The target was a PF14137 domain protein from Leptospira.

Target sequence: MNIEKFKNDNLSKYLIQKLSEEKPDWFSEINFKKNQYEDSYFINLKFLSKGFQTFLLTTEGDELSVFMDFFHTHFYGDYDEMYQEAVHFIQDITEEKLITVSASVKDEKWFYSTCIEPIEIEKEINDIFLKKSHSKIIIQSFLNTFNRVIYGTRKK

Starting nanobody, numbered sequentially along the chain: QVQLQESGGGLVAAGGSLRLSCAASGNISSFERMGWYRQAPGKERELVASIFSDGITYYADSVKGRFTISRDNAKNTVYLAMASLKPEDTAVYYCAAYERQPYRSGEPRVRSYAYWGQGTQVTVSS

This is the structural model for those sequences.
């Protein structure tokens, strides 16, 4: 990997170096986004997944983010802590210890997405339907093991 | 409220070993992560090692291969076994615990340790 592209982006340099040493086979491709204001690039590191169409680890300034279709989360602060939290989270996702649950209602702005353990799926579905009985619920997992689409019905 | 208490620090010759303990007043399996930090005089506090609730561990590069973090849930205690100690390992060592936070898409994960110990001094003589 050409680390010189990241000379003005300390998080991207840190991340590429750590992942190259510790997780060299994790990513299928690396995409670079040019920073218009600096001689530097942001990175998008793509994972291949049977259950997610898009699964990315990204940097922007001092922010580290994970995106998985309808879900995303951000990590801030000390680079070592950001790294180990993100790596641990990604590993949980790739091993399907965590899965995503996303819900919306047609023609409403309401949207909800979270990560849970698979054992919690039925409780989460019930909790969502108690709040929004006519929700569309999408469950996704890294290996497609738990992928499911569920439609609620309107209350009488 | 959980209290964390470190012990096992002291003076040791270079090349020697020590084992630090962090006893918690509460159930350590409920934390997302626990870790050891250290702070040498005039330096910022730095992460040394972490252990997640599922047992997965992480180490700072400066201690990999020399230090081992472990936990005993029955005793509510986290350990740091330190071997091949060097004078640059001299510092106050702190135990810290991080509470589990639910994931909610789009919300930032606030990163603050919920609990810190008082620290234990480790001094490595040349």
């Amino acid at each position: 990997m050409n680390i010189e592209k990241f000379k003005n982006d300390n998080l991207s340099k840190y991340l590429i170096q750590k992942l190259s040493e510790e997780k060299p086979d994790w990513f299928s491709e690396i995409n670079f986004k040019k920073n218009q204001y600096e001689d530097s690039y942001f990175i998008n590191l793509k994972f291949l997944s049977k259950g997610f169409q898009t699964f990315l680890l990204t940097t922007e300034g001092d922010e580290l983010s994970v995106f998985m279709d309808f879900f995303h989360t951000h990590f801030y602060g000390d680079y070592d802590e950001m790294y180990q939290e993100a790596v641990h989270f990604i590993q949980d996702i790739t091993e399907e210890k965590l899965i995503t649950v996303s819900a919306s209602v047609k023609d409403e702005k309401w949207f909800y997405s979270t990560c849970i353990e698979p054992i919690e799926i039925e409780k989460e579905i019930n909790d969502i339907f108690l709040k929004k009985s006519h929700s569309k619920i999408i469950i996704q997992s890294f290996l497609n093991t738990f992928n499911r689409v569920i439609y609620g019905t309107r209350k009488k | 409220q959980v209290q964390l208490q470190e012990s096992g620090g002291g003076l040791v010759a270079a090349g020697g070993s020590l084992r630090l303990s962090c006893a918690a007043s509460g159930n350590i399996s409920s934390f997302e992560r626990m870790g050891w930090y250290r702070q040498a005089p005039g330096k910022e506090r730095e992460l040394v090692a972490s252990i997640f609730s599922d047992g997965i561990t992480y180490y700072a590069d400066s201690v990999k291969g020399r230090f081992t973090i472990s936990r005993d849930n029955a005793k509510n205690t986290v350990y740091l076994a330190m071997a091949s100690l060097k004078p640059e390992d001299t510092a106050v060592y702190y135990c810290a615990a991080y509470e589990r936070q639910p994931y909610r898409s789009g919300e930032p994960r606030v990163r603050s340790y919920a609990y810190w110990g008082q620290g234990t001094q480790v001094t490595v003589s040349s």

All structures and changes in binding described here were computed predictions, and none was measured in the lab.

The first variant carried Y113A in the binder's CDR3, where the tyrosine had no consistent contact with the target. Predicted binding was improved. The alanine made no steady contact either, and binder R111 lost its hydrogen bond to the backbone of target Y76, so the contacts did not explain the gain. Y113A became part of the parent sequence, the best design so far and the basis for the next variant.

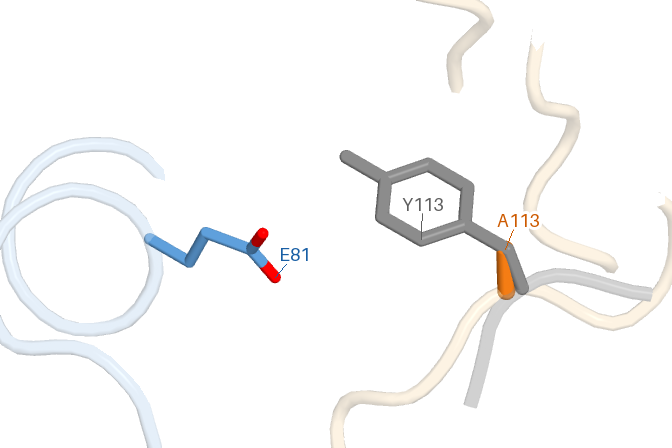
Y113A is shown with target E81, with the old side chain in gray, the new one in orange and the target in blue. Dashes in these pictures mark polar contacts in a single prediction; only those that persist from model to model count as bonds in the text.

Y103F removed the hydroxyl from a CDR3 tyrosine that lay against target F71, F89, L98 and C115 and made a backbone hydrogen bond to T114. The variant ranked far lower than the parent sequence and could not be placed on the target with confidence. Phenylalanine would ordinarily suit such hydrophobic neighbours, so the hydroxyl may have helped to position the ring or the loop, although the contacts showed no specific role for it. Y103 was kept.

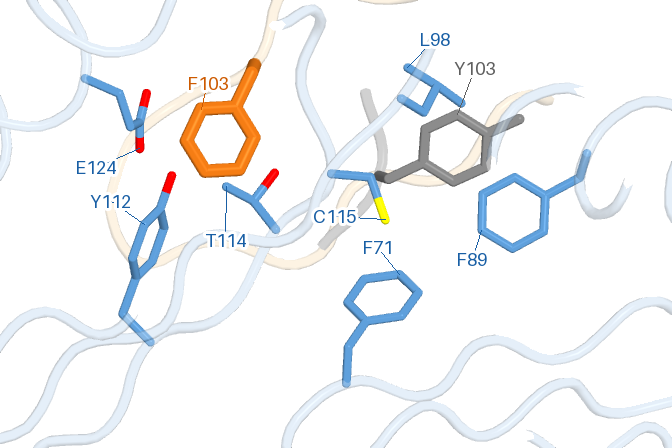
Y103F is laid onto the parent's pose, with target residues including F71, F89, L98, T114 and C115.

In CDR2, F52R put arginine in place of a phenylalanine that rested on Q84 and H88 of a target helix. Computed binding went down sharply, and no reliable binding mode emerged. A flexible, charged side chain was probably a poor replacement for a flat, nonpolar ring on this part of the helix. The substitution was dropped.

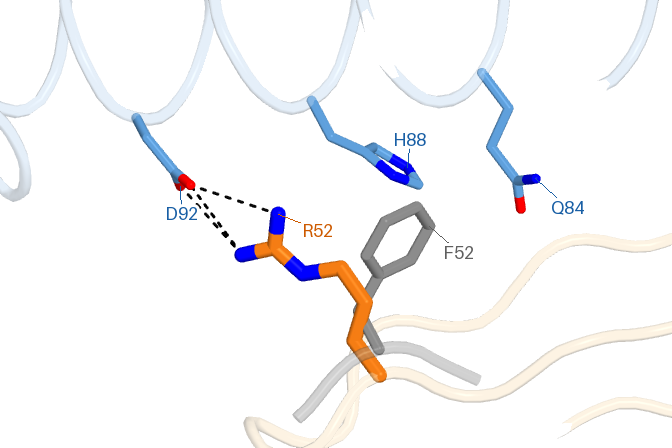
F52R is shown with target Q84, H88 and D92.

S105N lengthened a small polar residue in CDR3. The serine touched target F71 and S113, hydrogen-bonded to H72, including its backbone, and paired backbone to backbone with S113. The modelled interaction got stronger. Asparagine made the same set of contacts, which left the cause uncertain, though its larger amide may have filled the site better while preserving the hydrogen bonds. S105N joined Y113A in the parent sequence.

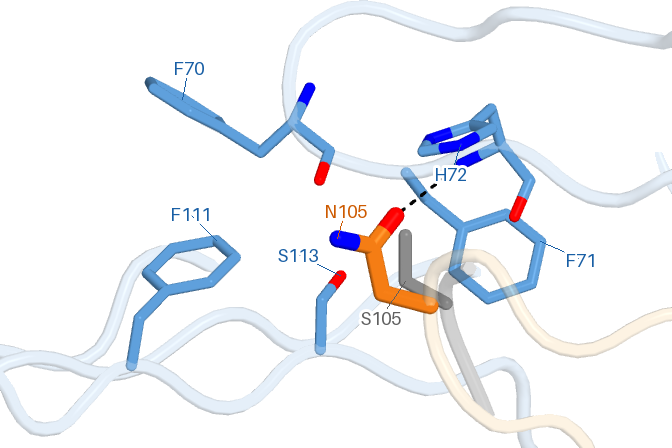
S105N is shown among target F70, F71, H72, F111 and S113.

F52T placed a small, branched, polar residue at the CDR2 position whose ring lay against target H88 in the updated parent sequence. This variant ranked far worse and was set aside. Its predicted complex was too uncertain for contacts to be read, but threonine was probably too short to cover the surface that the ring had covered.

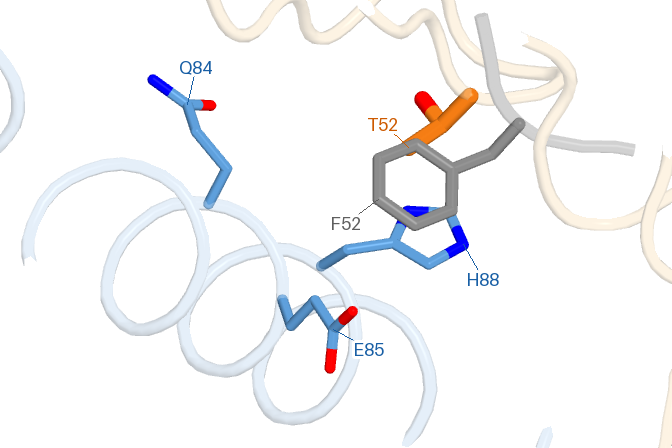
F52T is shown with target Q84, E85 and H88.

G106K added a long, positively charged side chain to a CDR3 glycine whose backbone was hydrogen-bonded to that of target H72. Predicted binding was greatly reduced. The backbone bond survived and the lysine leaned on H72, but binder N105 lost a hydrogen bond to that histidine and binder R104 lost contact with target Y112. The added side chain seemed to disturb the fit of the neighbouring loop residues, and glycine stayed.

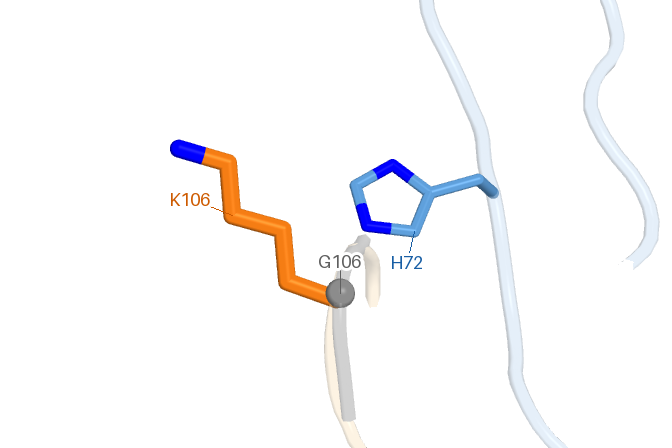
G106K is shown beside target H72.

In CDR1, E32H replaced a glutamate that had no lasting contact with the target. The variant ranked higher. The histidine sat against target E85 and hydrogen-bonded to it, while binder R111 gave up its salt bridge to the same residue. The likely benefit was that a negative charge near an acidic stretch of helix had been exchanged for a hydrogen-bonding partner, which apparently outweighed the lost salt bridge. The parent sequence became E32H/S105N/Y113A.

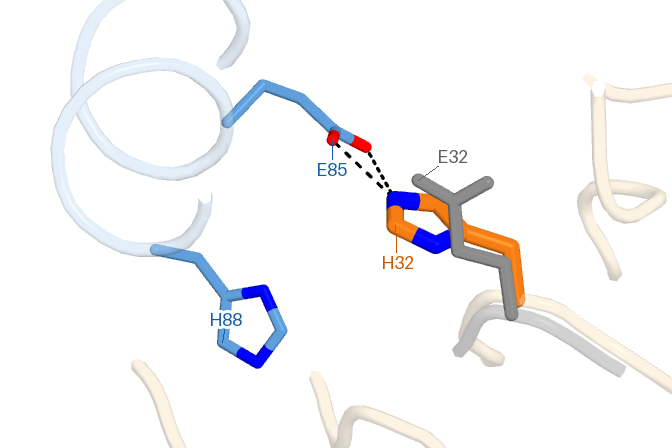
E32H is shown with target E85 and H88.

Y98A removed a CDR3 ring that only grazed target E81. Computed binding went down. The alanine had no stable contact with the target, and binder R111 came away from target Y76 and G77. This suggested that the tyrosine helped to support the shape of CDR3, despite contributing little contact of its own. Y98 was retained.

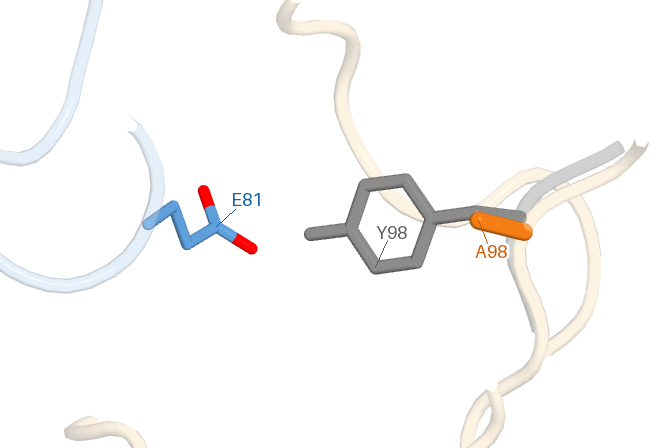
Y98A is shown with target E81.

Y58F took the hydroxyl off a CDR2 tyrosine that hydrogen-bonded to target D80 and lay against D80 and Q84. Predicted binding was essentially unchanged. The phenylalanine instead contacted target Y83, Q84, V87 and H88, and binder framework residue L47 gained contact with target E81. The new packing may have offset the lost hydrogen bond. With no clear gain, the parent sequence kept tyrosine.

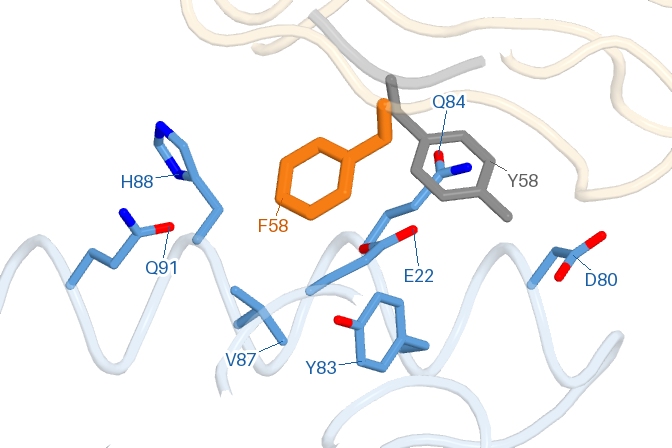
Y58F is shown with target residues including D80, Y83, Q84, V87 and H88.

Also in CDR2, S50Y put a large aromatic residue in place of a serine that hydrogen-bonded to target Q84. The modelled interaction got weaker. The tyrosine lacked that bond and made only glancing contact with target E81, Q84 and E85. Binder L47 gained contact with E81, but binder F52 lost its contact with Q84, as did binder R111 with target G77. The ring was probably too bulky for a site that suited a short hydrogen-bonding group, and it was not carried forward.

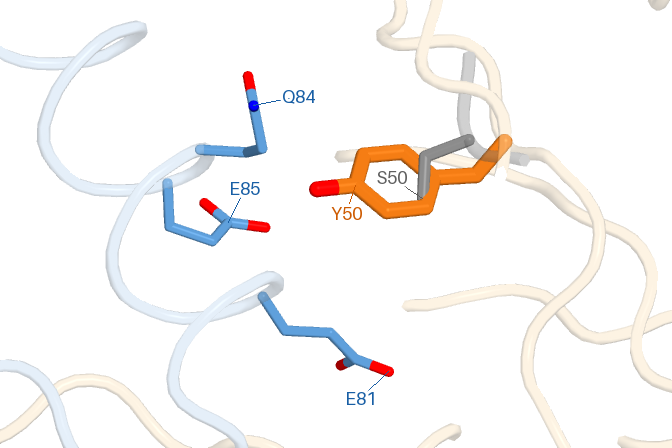
S50Y is shown with target E81, Q84 and E85.

R111K exchanged one positive residue for another in CDR3, where the arginine lay along target Y76 and G77. The variant ranked about level with the parent sequence. Lysine only brushed Y76, so the arginine's closer fit against this target loop appeared to be dispensable, at least while the charge was preserved. The parent sequence was left as it was.

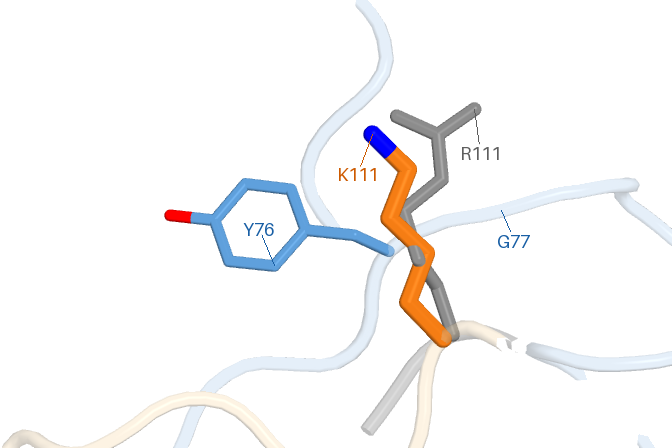
R111K is shown with target Y76 and G77.

N105D introduced a negative charge at the CDR3 asparagine, which touched target F71 and S113 and hydrogen-bonded to H72 and the S113 backbone. Computed binding stayed about the same. Aspartate reproduced all of these contacts, suggesting that size and the ability to accept hydrogen bonds mattered more here than charge. Asparagine remained in the parent sequence.

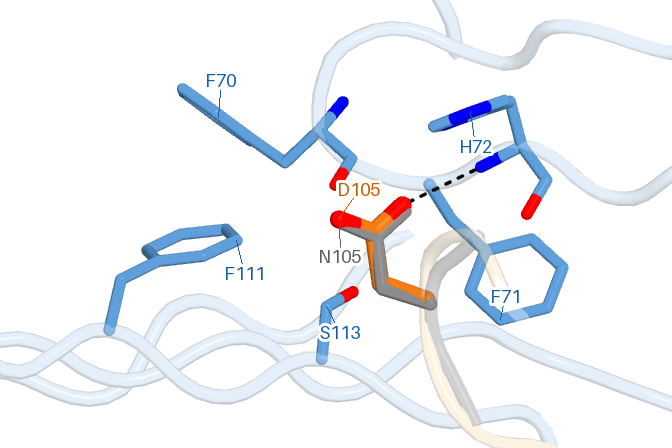
N105D is shown among target F70, F71, H72, F111 and S113.

F52V put a small hydrophobic residue in place of the CDR2 ring, which by then spanned target Q84, E85 and H88. The modelled interaction got much weaker, and the binder had no dependable placement on the target. Valine resembles threonine in shape but is nonpolar, so hydrophobic character without the ring's reach appeared to be insufficient. The variant was discarded.

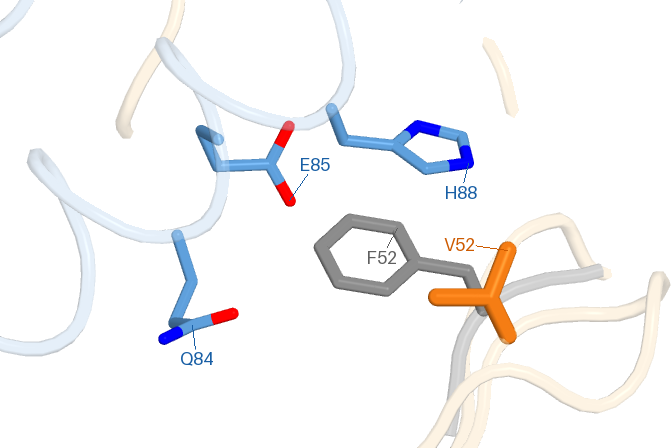
F52V is shown with target Q84, E85 and H88.

F52A cut the same side chain back to a methyl group, removing the ring that met target Q84, E85 and H88. The variant ranked far below the parent sequence and was not kept. Once again the prediction gave no trustworthy complex, consistent with the ring acting as an anchor on the helix.

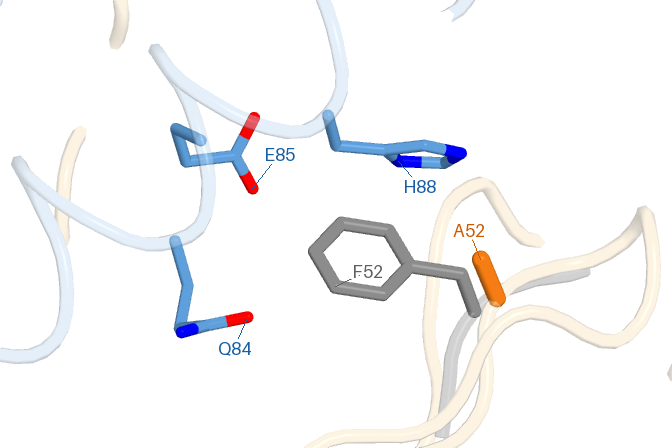
F52A is shown with target Q84, E85 and H88.

G106M placed a long, uncharged side chain on the CDR3 glycine that paired with the backbone of target H72. Predicted binding was reduced. Like lysine, methionine kept the backbone bond and rested on H72, while binder N105 lost a hydrogen bond to that residue. The shared pattern pointed to added bulk, or the loss of glycine's backbone freedom, as the likely cost, and charge may have contributed to the larger drop with lysine. G106 was kept.

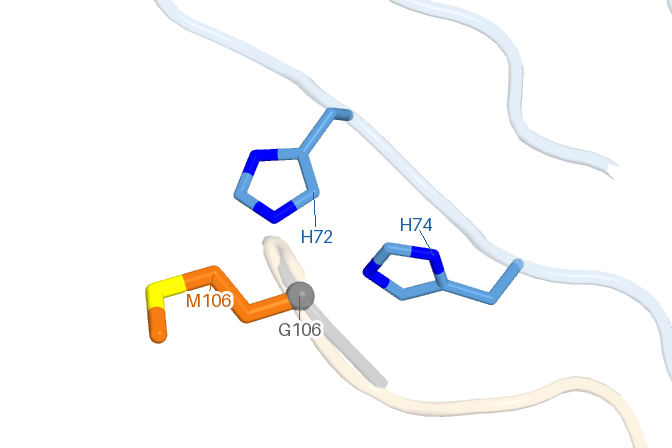
G106M is shown with target H72 and H74.

F52M replaced the CDR2 ring lying across target Q84, E85 and H88 with a flexible hydrophobic chain. The variant ranked worse, though by less than the other substitutions at this position, and was not adopted. Methionine held on to H88 but not Q84 or E85, and binder R111 lost contact with target G77. A long nonpolar side chain seemed able to stand in for part of the ring, but not for its broad, flat face.

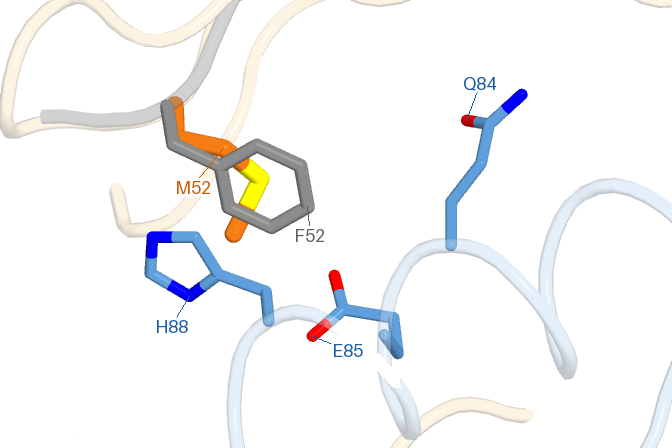
F52M is shown with target Q84, E85 and H88.

The best design overall was E32H/S105N/Y113A, which ranked far better than the starting nanobody and had a confidently predicted interface.

Final sequence: QVQLQESGGGLVAAGGSLRLSCAASGNISSFHRMGWYRQAPGKERELVASIFSDGITYYADSVKGRFTISRDNAKNTVYLAMASLKPEDTAVYYCAAYERQPYRNGEPRVRSAAYWGQGTQVTVSS

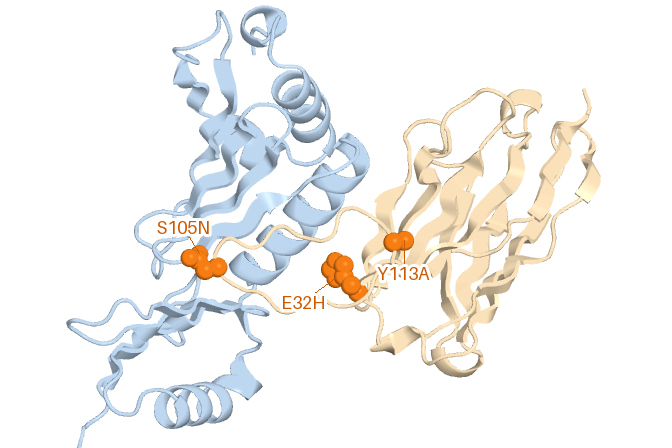
The whole final complex is shown with the target in pale blue, the binder in pale orange and the side chains from E32H/S105N/Y113A as orange spheres.

The predictions favored a binder that held both the target helix from D80 to H88 and the strands around target F71, H72 and S113. On the helix, they favored phenylalanine at binder position 52, a small hydrogen-bonding residue at 50, and either tyrosine or phenylalanine at 58. The acidic target residues E81 and E85 were met by positive or hydrogen-bonding side chains from binder H32, R33 and Y37. Of these, only position 32 was varied, and histidine was preferred to glutamate.

On the strands, the predictions favored tyrosine, with its hydroxyl, at binder position 103 against target F71, F89, L98 and C115. They also favored asparagine or aspartate at 105 and glycine at 106, where CDR3 paired with the target backbone. Elsewhere in that loop, tyrosine was preferred to alanine at 98 and alanine to tyrosine at 113, despite little or no direct contact, while 111 accepted arginine or lysine. The changes to avoid, on these predictions, were a smaller or charged residue at 52, bulk at 50, a long side chain at 106, and loss of the Y103 hydroxyl or the Y98 ring.